# Editing a minibinder against a Micrococcales PIN domain protein

The target was a PIN domain-containing protein from Micrococcales, the putative toxin of a toxin-antitoxin system.

Target sequence: MLIQRIFVDANVLYSRSLRDWLFLLRSETEGMFQIHTTEDVLAETEYRLRRNNPTMLGGVITDLRKKITDSIDELVGDYDATIPYGGPDPHDRHVHAAAIASHAHILLTNDAGFEGSDEEPYEVFNCDDFFILVDDSAR

Starting binder: QESRLRFFWRILSDLLSNRAEYLEKYREKAAKEGGNPGEFRKFLKRQLRAIYEAVKNGDREKAEEIHARMLQ

Modelled complex:
């Protein structure tokens, strides 16, 4: 069985319930998949958390970053944001580039705007698709 | 016996690791049958859903049949 590389977008990491389930699944399914992301995605995640929770204690944000980084298998550091991207939102360009650079099989995102052409080497899953598929594993 | 998750994941892993081959076959069939060659992602998700439902219902033979037909 080939290990699947999953690149995770900020809108998934931002959601406590989604990221907690993803990390639990990773720990329970050792060797089935790896979680990849970037510093850009982490920065976006932290920014959105603070913006939407202006009174949150700084220690909570710090603890969240540590929890996330402890569960990430690779922080992809070298990706070329100039490679072609046909999607509608230029702010998603770096995610596309990083998913390519990490050789991802899956881009896990709740952003419907990533449903682009079939030419991308990765499949785009939202969390409903992904977590429905693994719900039976607990039985 | 292989767990439901590991059985399903083995099929998923084949589809994703060999995506280019499945895409090529899909486009070949679409061209021959007058279908839309640009809807592979939708097709793949429909097949994965059907395979998942077969596994959930304990019908692994059906799941394997659906999987095998994707290269026909």
């Amino acid at each position: 069985m080939l290990i699947q590389r999953i690149f995770v977008d900020a809108n998934v990491l931002y959601s406590r319930s989604l990221r907690d389930w993803l990390f639990l699944l990773r720990s329970e399914t050792e060797g089935m998949f790896q979680i990849h992301t970037t510093e850009d995605v982490l920065a976006e995640t932290e920014y959105r958390l603070r913006r939407n929770n202006p009174t949150m204690l700084g220690g909570v944000i710090t603890d969240l970053r540590k929890k996330i980084t402890d569960s990430i298998d690779e922080l992809v550091g070298d990706y070329d944001a100039t490679i072609p991207y046909g999607g509608p939102d230029p702010h998603d360009r770096h995610v596309h580039a990083a998913a390519i650079a990490s050789h991802a099989h899956i881009l896990l995102t709740n952003d419907a705007g990533f449903e682009g052409s079939d030419e991308e080497p990765y499949e785009v899953f939202n969390c409903d698709d992904f977590f429905i598929l693994v719900d039976d594993s607990a039985r | 016996q292989e767990s439901r998750l590991r059985f399903f994941w083995r099929i998923l892993s084949d589809l994703l690791s060999n995506r280019a081959e499945y895409l090529e076959k899909y486009r070949e069939k679409a061209a021959k049958e007058g279908g839309n060659p640009g809807e592979f992602r939708k097709f793949l998700k429909r097949q994965l859903r059907a395979i998942y439902e077969a596994v959930k219902n304990g019908d692994r033979e059906k799941a394997e049949e659906i999987h095998a037909r994707m290269l026909q």

All structures and binding outcomes here were computed predictions, and none was measured in an assay.

## Trial 1

Predicted binding after p.Leu12Phe and p.Arg27Gln, both in the binder's first helix: improved over the starting design. Leu12 had only grazed target Phe125, whereas Phe12 rested against both Ile106 and Phe125, plausibly filling that hydrophobic patch better. At binder position 27, a salt bridge to target Glu119 became a hydrogen bond. This trial could not apportion the gain, and both edits were carried forward in the template, the best design so far.

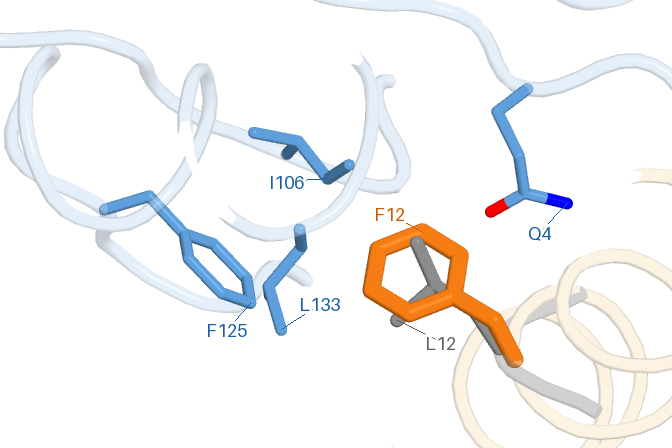
The p.Leu12Phe site with target Gln4, Ile106, Phe125 and Leu133, showing the old side chain in gray, the new one in orange and target residues in blue. Here and below, any dashes link polar atoms that lie close in one sampled model; the text follows the consensus of the predictions, so the two can differ.

## Trial 2

The prediction for p.Gln1Ser was that the binder would hold the target about as well as the template did. Neither side chain at the binder's N-terminus made a lasting contact with the target, which probably explained the indifference. The template was kept.

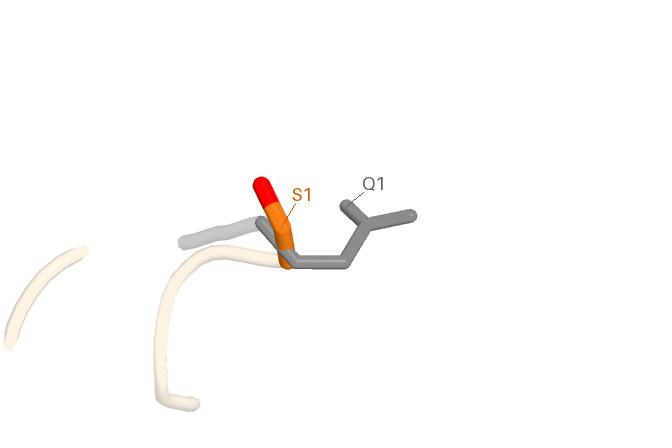
The p.Gln1Ser site, with no target residue near enough to be drawn.

## Trial 3

The computed effect of p.Ser17Thr with p.Phe40Tyr was neutral. In the first helix, Thr17 kept serine's hydrogen bond to target Gln4 but lost its contact with Leu2. In the second, Tyr40 lay against target Asp118 and hydrogen-bonded to it through the backbone, just as Phe40 had. These conservative edits preserved the polar contacts, and neither was adopted.

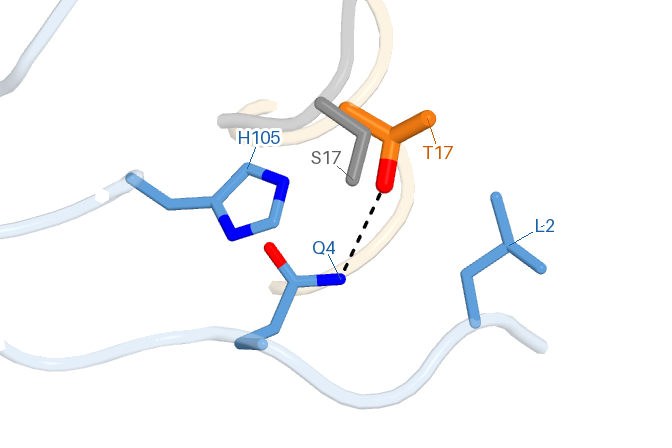
The p.Ser17Thr site with target Leu2, Gln4 and His105.

## Trial 4

Swapping in p.Leu23Lys left a design predicted to bind more weakly. Leu23, in the first helix, had leaned on target Asp118. Lysine kept that contact and added a hydrogen bond to the Asp118 backbone, but binder Arg19 and Glu39 lost their own hydrogen bonds to that residue. The new charge may have disturbed an existing network around this acidic loop, and the template retained leucine.

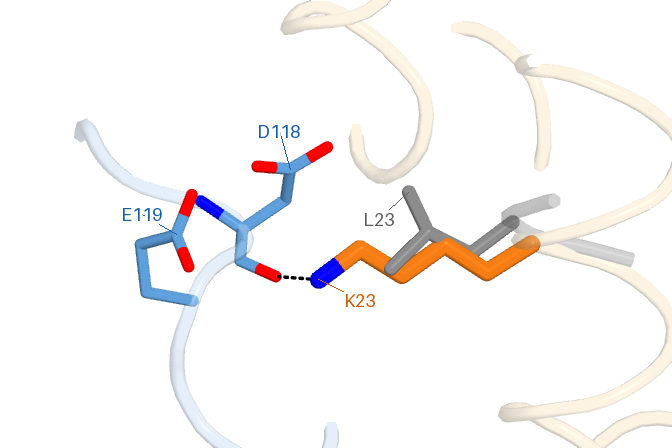
The p.Leu23Lys site with target Asp118 and Glu119.

## Trial 5

Tried alone, p.Phe40Tyr came out level with the template in the prediction. The ring still sat against target Asp118, and the backbone hydrogen bond, which needs no particular side chain, persisted. The added hydroxyl found no partner on the target, so it apparently had little to offer. Phe40 stayed.

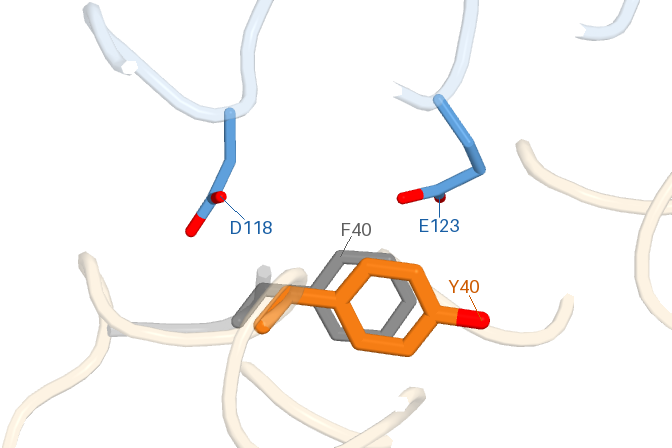
The p.Phe40Tyr site with target Asp118 and Glu123.

## Trial 6

The predicted affinity of the p.Tyr52Phe variant fell far behind that of the template. Tyr52, in the second helix, had contacted target Ile132, Leu133 and Asp136 and hydrogen-bonded to Asp136. Phenylalanine kept only the hydrophobic contacts, although binder Lys56 gained a salt bridge to Asp136. One reading was that a bulky ring suited this spot poorly unless it carried a polar group for the neighbouring carboxylate. The edit was dropped.

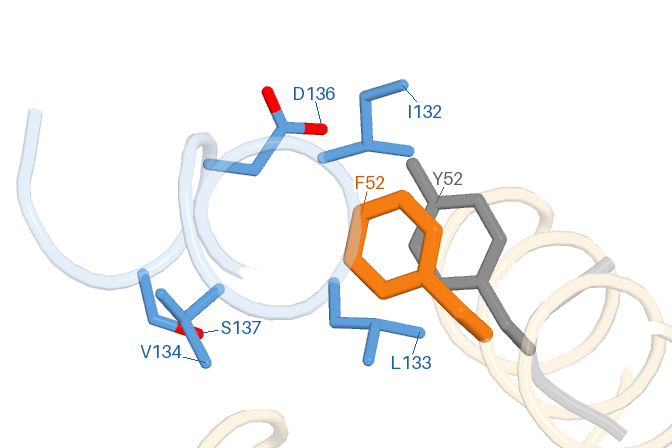
The p.Tyr52Phe site with target Ile132, Leu133, Val134, Asp136 and Ser137.

## Trial 7

Predicted binding after p.Ser17Glu and p.Arg41Ala: greatly reduced. The variant could not be placed reliably on the target, so only the old contacts offered clues. Ser17 had touched target Leu2 and hydrogen-bonded to Gln4. Arg41, in the second helix, had formed a salt bridge with target Glu123 and hydrogen bonds to the backbone of Glu115, Ser117 and Tyr122. Glutamate may have crowded the first site, or alanine may have left the second without a polar side chain. Neither edit was kept.

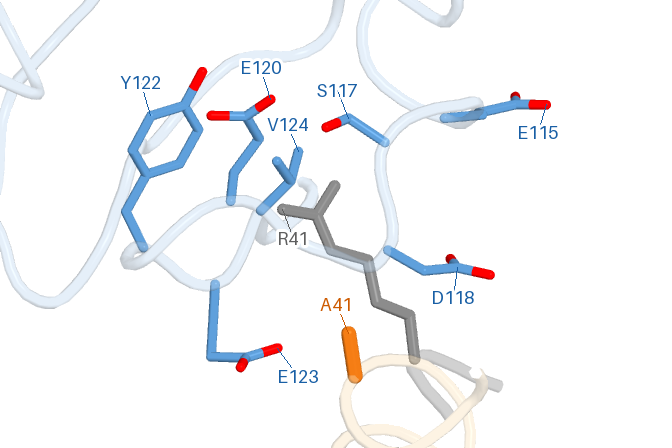
The p.Arg41Ala site with target Glu115, Ser117, Asp118, Glu120, Tyr122, Glu123 and Val124.

## Trial 8

Together, p.Asp14Pro and p.Lys45Leu were predicted to make the binder hold the target far worse, and no dependable bound structure emerged. Asp14 had only brushed target Leu2, but proline in mid-helix tends to break backbone hydrogen bonding. Lys45, in the second helix, had lain along target Phe125, with a salt bridge to Glu123 and a hydrogen bond to the Val124 backbone. Leucine's side chain could supply neither polar interaction. Either edit could have been responsible, and the template stood.

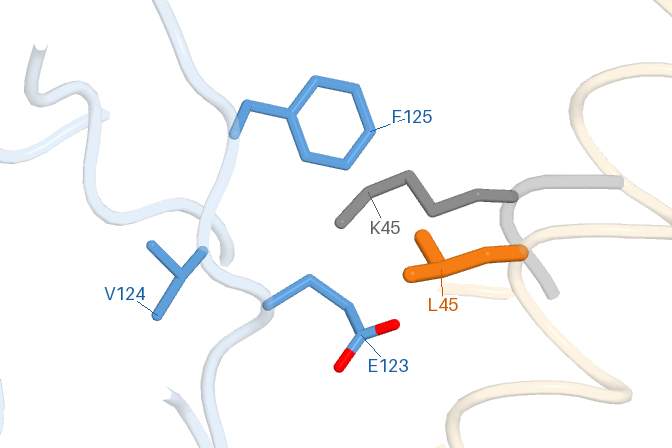
The p.Lys45Leu site with target Glu123, Val124 and Phe125.

## Trial 9

The computed effect of p.Tyr52Ala on binding was positive. Alanine gave up tyrosine's contacts with target Ile132 and Asp136 and only lightly touched Leu133, while binder Lys56 settled against Asp136. The hydrogen bond from position 52 was therefore dispensable, and its loss alone could not explain trial 6. Perhaps the ring carried a cost that tyrosine's hydroxyl partly offset and that alanine avoided, though the contacts did not establish this. Ala52 entered the template.

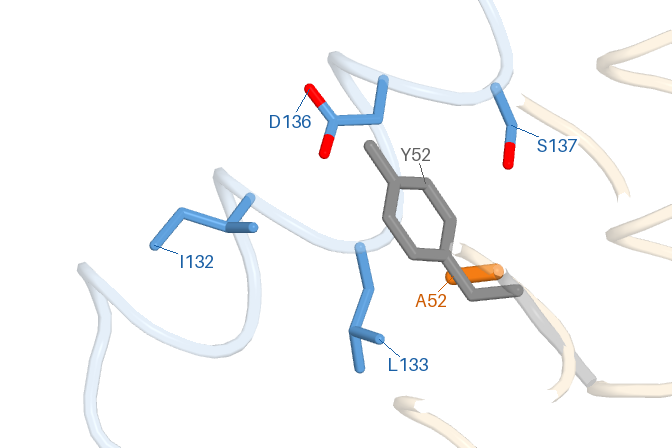
The p.Tyr52Ala site with target Ile132, Leu133, Asp136 and Ser137.

## Trial 10

Swapping in p.Val55Ser gave a binder predicted to be about as good as the template. Val55, in the second helix, had made only a glancing contact with target Ser137, and serine made no persistent one. So marginal a contact seemed to cost little when lost. Valine was retained.

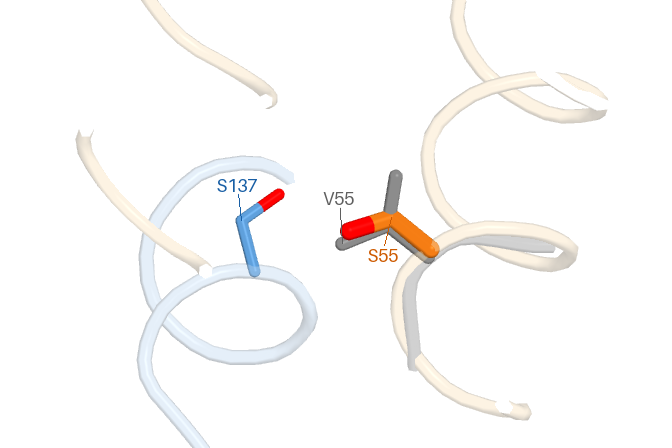
The p.Val55Ser site with target Ser137.

## Trial 11

A variant carrying p.Phe12Leu, p.Val55Ser and p.His67Glu was predicted to fall far behind the template, and its position on the target was uncertain. The serine edit had been neutral alone, and His67, in the third helix, had no regular target contact. Removing the Phe12 ring from target Ile106 and Phe125 was thus the most direct suspect, although an effect of Glu67 or of the combination remained possible. The template was unchanged.

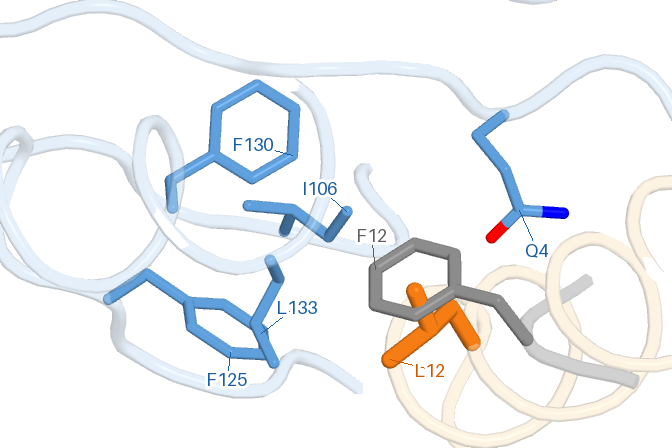
The p.Phe12Leu site with target Gln4, Ile106, Phe125, Phe130 and Leu133, with the variant laid onto the earlier design's pose.

## Trial 12

The predicted affinity of the p.Gln27Arg variant came out even with the template's. Arginine restored the original salt bridge to target Glu119 in place of glutamine's hydrogen bond, to no evident benefit. This suggested that the Glu119 contact mattered little and that Phe12 had supplied the gain in trial 1. Gln27 remained in the template.

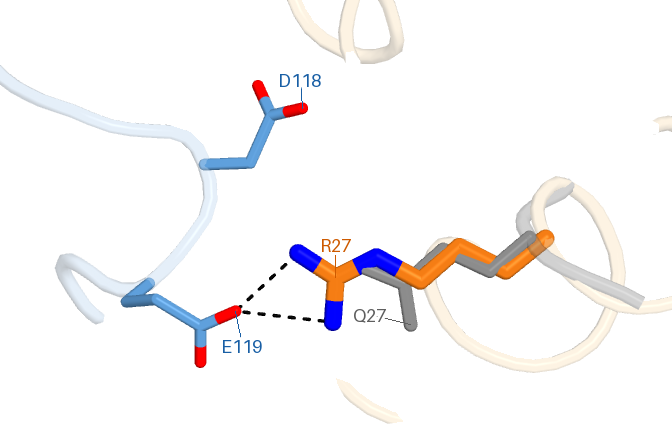
The p.Gln27Arg site with target Asp118 and Glu119.

## Trial 13

Predicted binding after p.Arg4Gln, p.Gln27Gly and p.Arg41His: improved. Near the start of the first helix, binder Gln4 only skimmed target Ser137 and Arg139, where Arg4 had lain against Arg139 and hydrogen-bonded to its backbone. That edit may have relieved repulsion between like charges. Gly27 abandoned target Glu119 altogether.

Binder His41 lost arginine's salt bridge to target Glu123, but kept the backbone hydrogen bond to Asp118, added a side-chain one and nestled against Ser117. Binder Arg19 shifted a hydrogen bond from the backbone of target Asp118 to that of Ser117. A compact polar ring may have suited this loop, but no edit was isolated, and all three were carried forward.

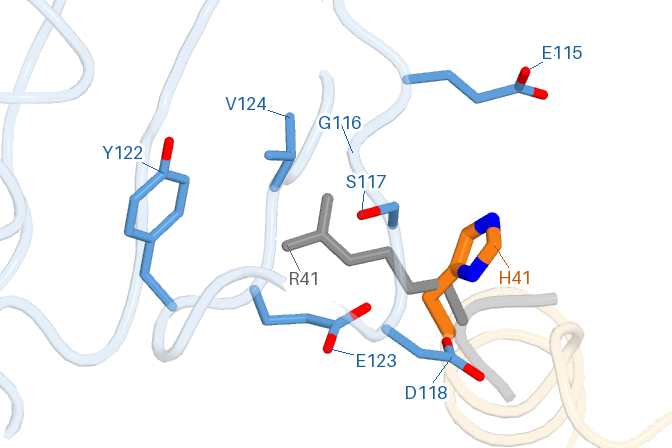
The p.Arg41His site with target Glu115, Gly116, Ser117, Asp118, Tyr122, Glu123 and Val124.

## Trial 14

The pair p.Gln4Gly and p.Leu16His was predicted to make the binder much weaker, with no trustworthy arrangement of the complex. Binder Gln4 had been peripheral, though glycine could have loosened the start of its helix. Further along that helix, Leu16 had pressed against target Ile106 and Glu123, where a polar ring might have fitted badly. The two explanations could not be separated, and both edits were discarded.

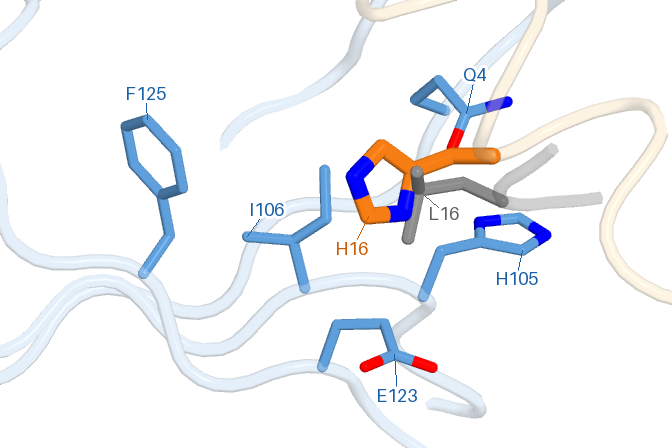
The p.Leu16His site with target Gln4, His105, Ile106, Glu123 and Phe125.

## Trial 15

The computed effect of p.Trp9Phe, p.Arg49Leu and p.Val55His was strongly negative, and the binding mode was left unresolved. Trp9, in the first helix, had nested among target Met1, Gln4, Met32, Phe33 and Phe130 and hydrogen-bonded to the Met32 backbone. Phenylalanine is smaller and lacks the indole NH, which made this edit a likely but unproven cause. In the second helix, Arg49 had only grazed target Asp129 and Leu133, while Val55 now rested on Ser137, where histidine might have been too large. None was adopted.

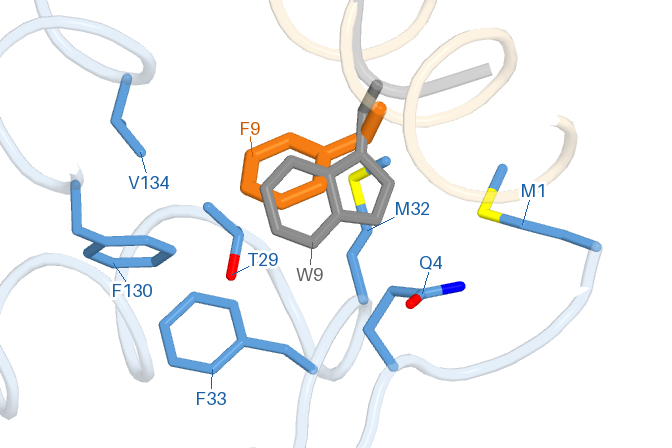
The p.Trp9Phe site with target Met1, Gln4, Thr29, Met32, Phe33, Phe130 and Val134.

## Trial 16

Swapping in p.Glu39Lys and p.Leu44Ile left a far weaker predicted binder that lacked a credible bound structure. Glu39, in the loop before the second helix, had hydrogen-bonded to target Asp118 through its backbone, and Leu44 had lain against target Glu123. The charge reversal might have rearranged the binder's loop, or isoleucine's branching might have strained the helix. The old contacts did not settle the matter, and the template was kept.

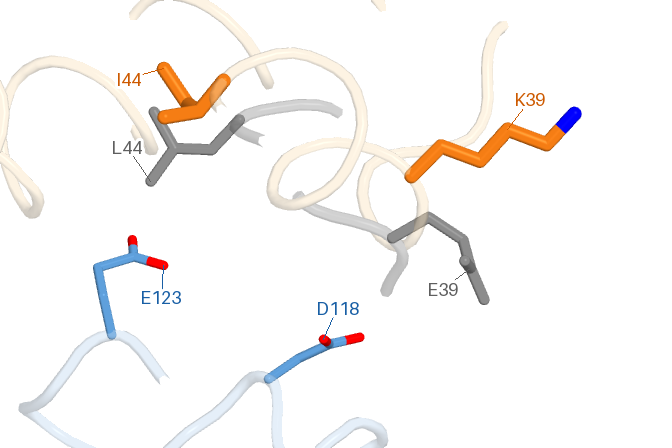
The p.Leu44Ile and p.Glu39Lys sites with target Asp118 and Glu123.

## Trial 17

With p.Leu5Phe, p.Glu39Asp and p.Val55Ile, the design was predicted to come out far behind the template, and its placement was unreliable. Binder Leu5, in the first helix, and Glu39 had made backbone hydrogen bonds to target Ser137 and Asp118, respectively, and Val55 had touched Ser137. Enlarging both side chains near Ser137 may have crowded that end of the interface, but the contacts gave no clear cause. These edits were not kept.

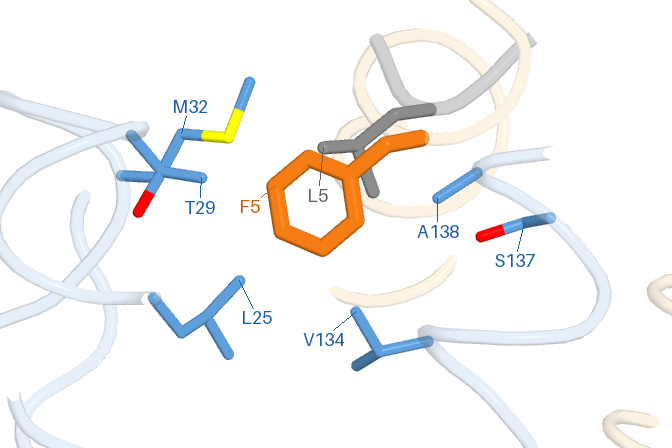
The p.Leu5Phe site with target Leu25, Thr29, Met32, Val134, Ser137 and Ala138, with the variant laid onto the earlier design's pose.

## The best design and what the target favored

The best design was that of trial 13, which differed from the start by p.Arg4Gln, p.Leu12Phe, p.Arg27Gly, p.Arg41His and p.Tyr52Ala. It was predicted to bind far better than the starting design, with a confidently modelled interface.

Final binder: QESQLRFFWRIFSDLLSNRAEYLEKYGEKAAKEGGNPGEFHKFLKRQLRAIAEAVKNGDREKAEEIHARMLQ

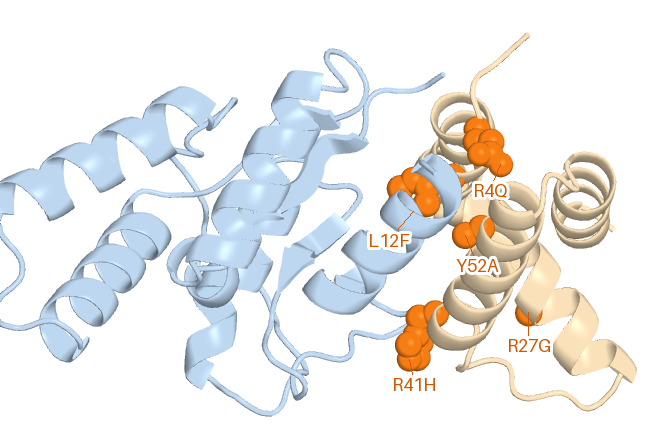
The final complex, with the target in pale blue, the binder in pale orange and the side chains that differ from the start as orange spheres.

The predictions favored large hydrophobic side chains along the binder's first helix: Trp9 in the pocket around target Met32, Phe33 and Phe130, Phe12 on Ile106 and Phe125, and Leu16 on Ile106. Beside them, a small hydroxyl side chain at binder position 17 hydrogen-bonded to target Gln4.

Along the target's acidic stretch from Asp118 to Glu123, the favored design used Arg19 and Lys45 for salt bridges to Glu123, His41 and the backbone of positions 39 to 41 for hydrogen bonds to Asp118, and leucines at 23 and 44 for nonpolar contact. Near target Leu133 and Asp136, binder position 52 did best with alanine, while Lys56 paired with Asp136. Binder positions 1 and 27 were tolerant, position 40 accepted tyrosine, and position 55 accepted serine.

The clearest things to avoid were phenylalanine at binder position 52 and lysine at 23, each predicted to weaken binding on its own. Evidence from combined edits also argued, less firmly, against shrinking the rings at 9 and 12, making 16 polar, placing proline in the first helix, stripping the polar side chains from 41 and 45, altering Glu39 or Leu44, and adding bulk near target Ser137.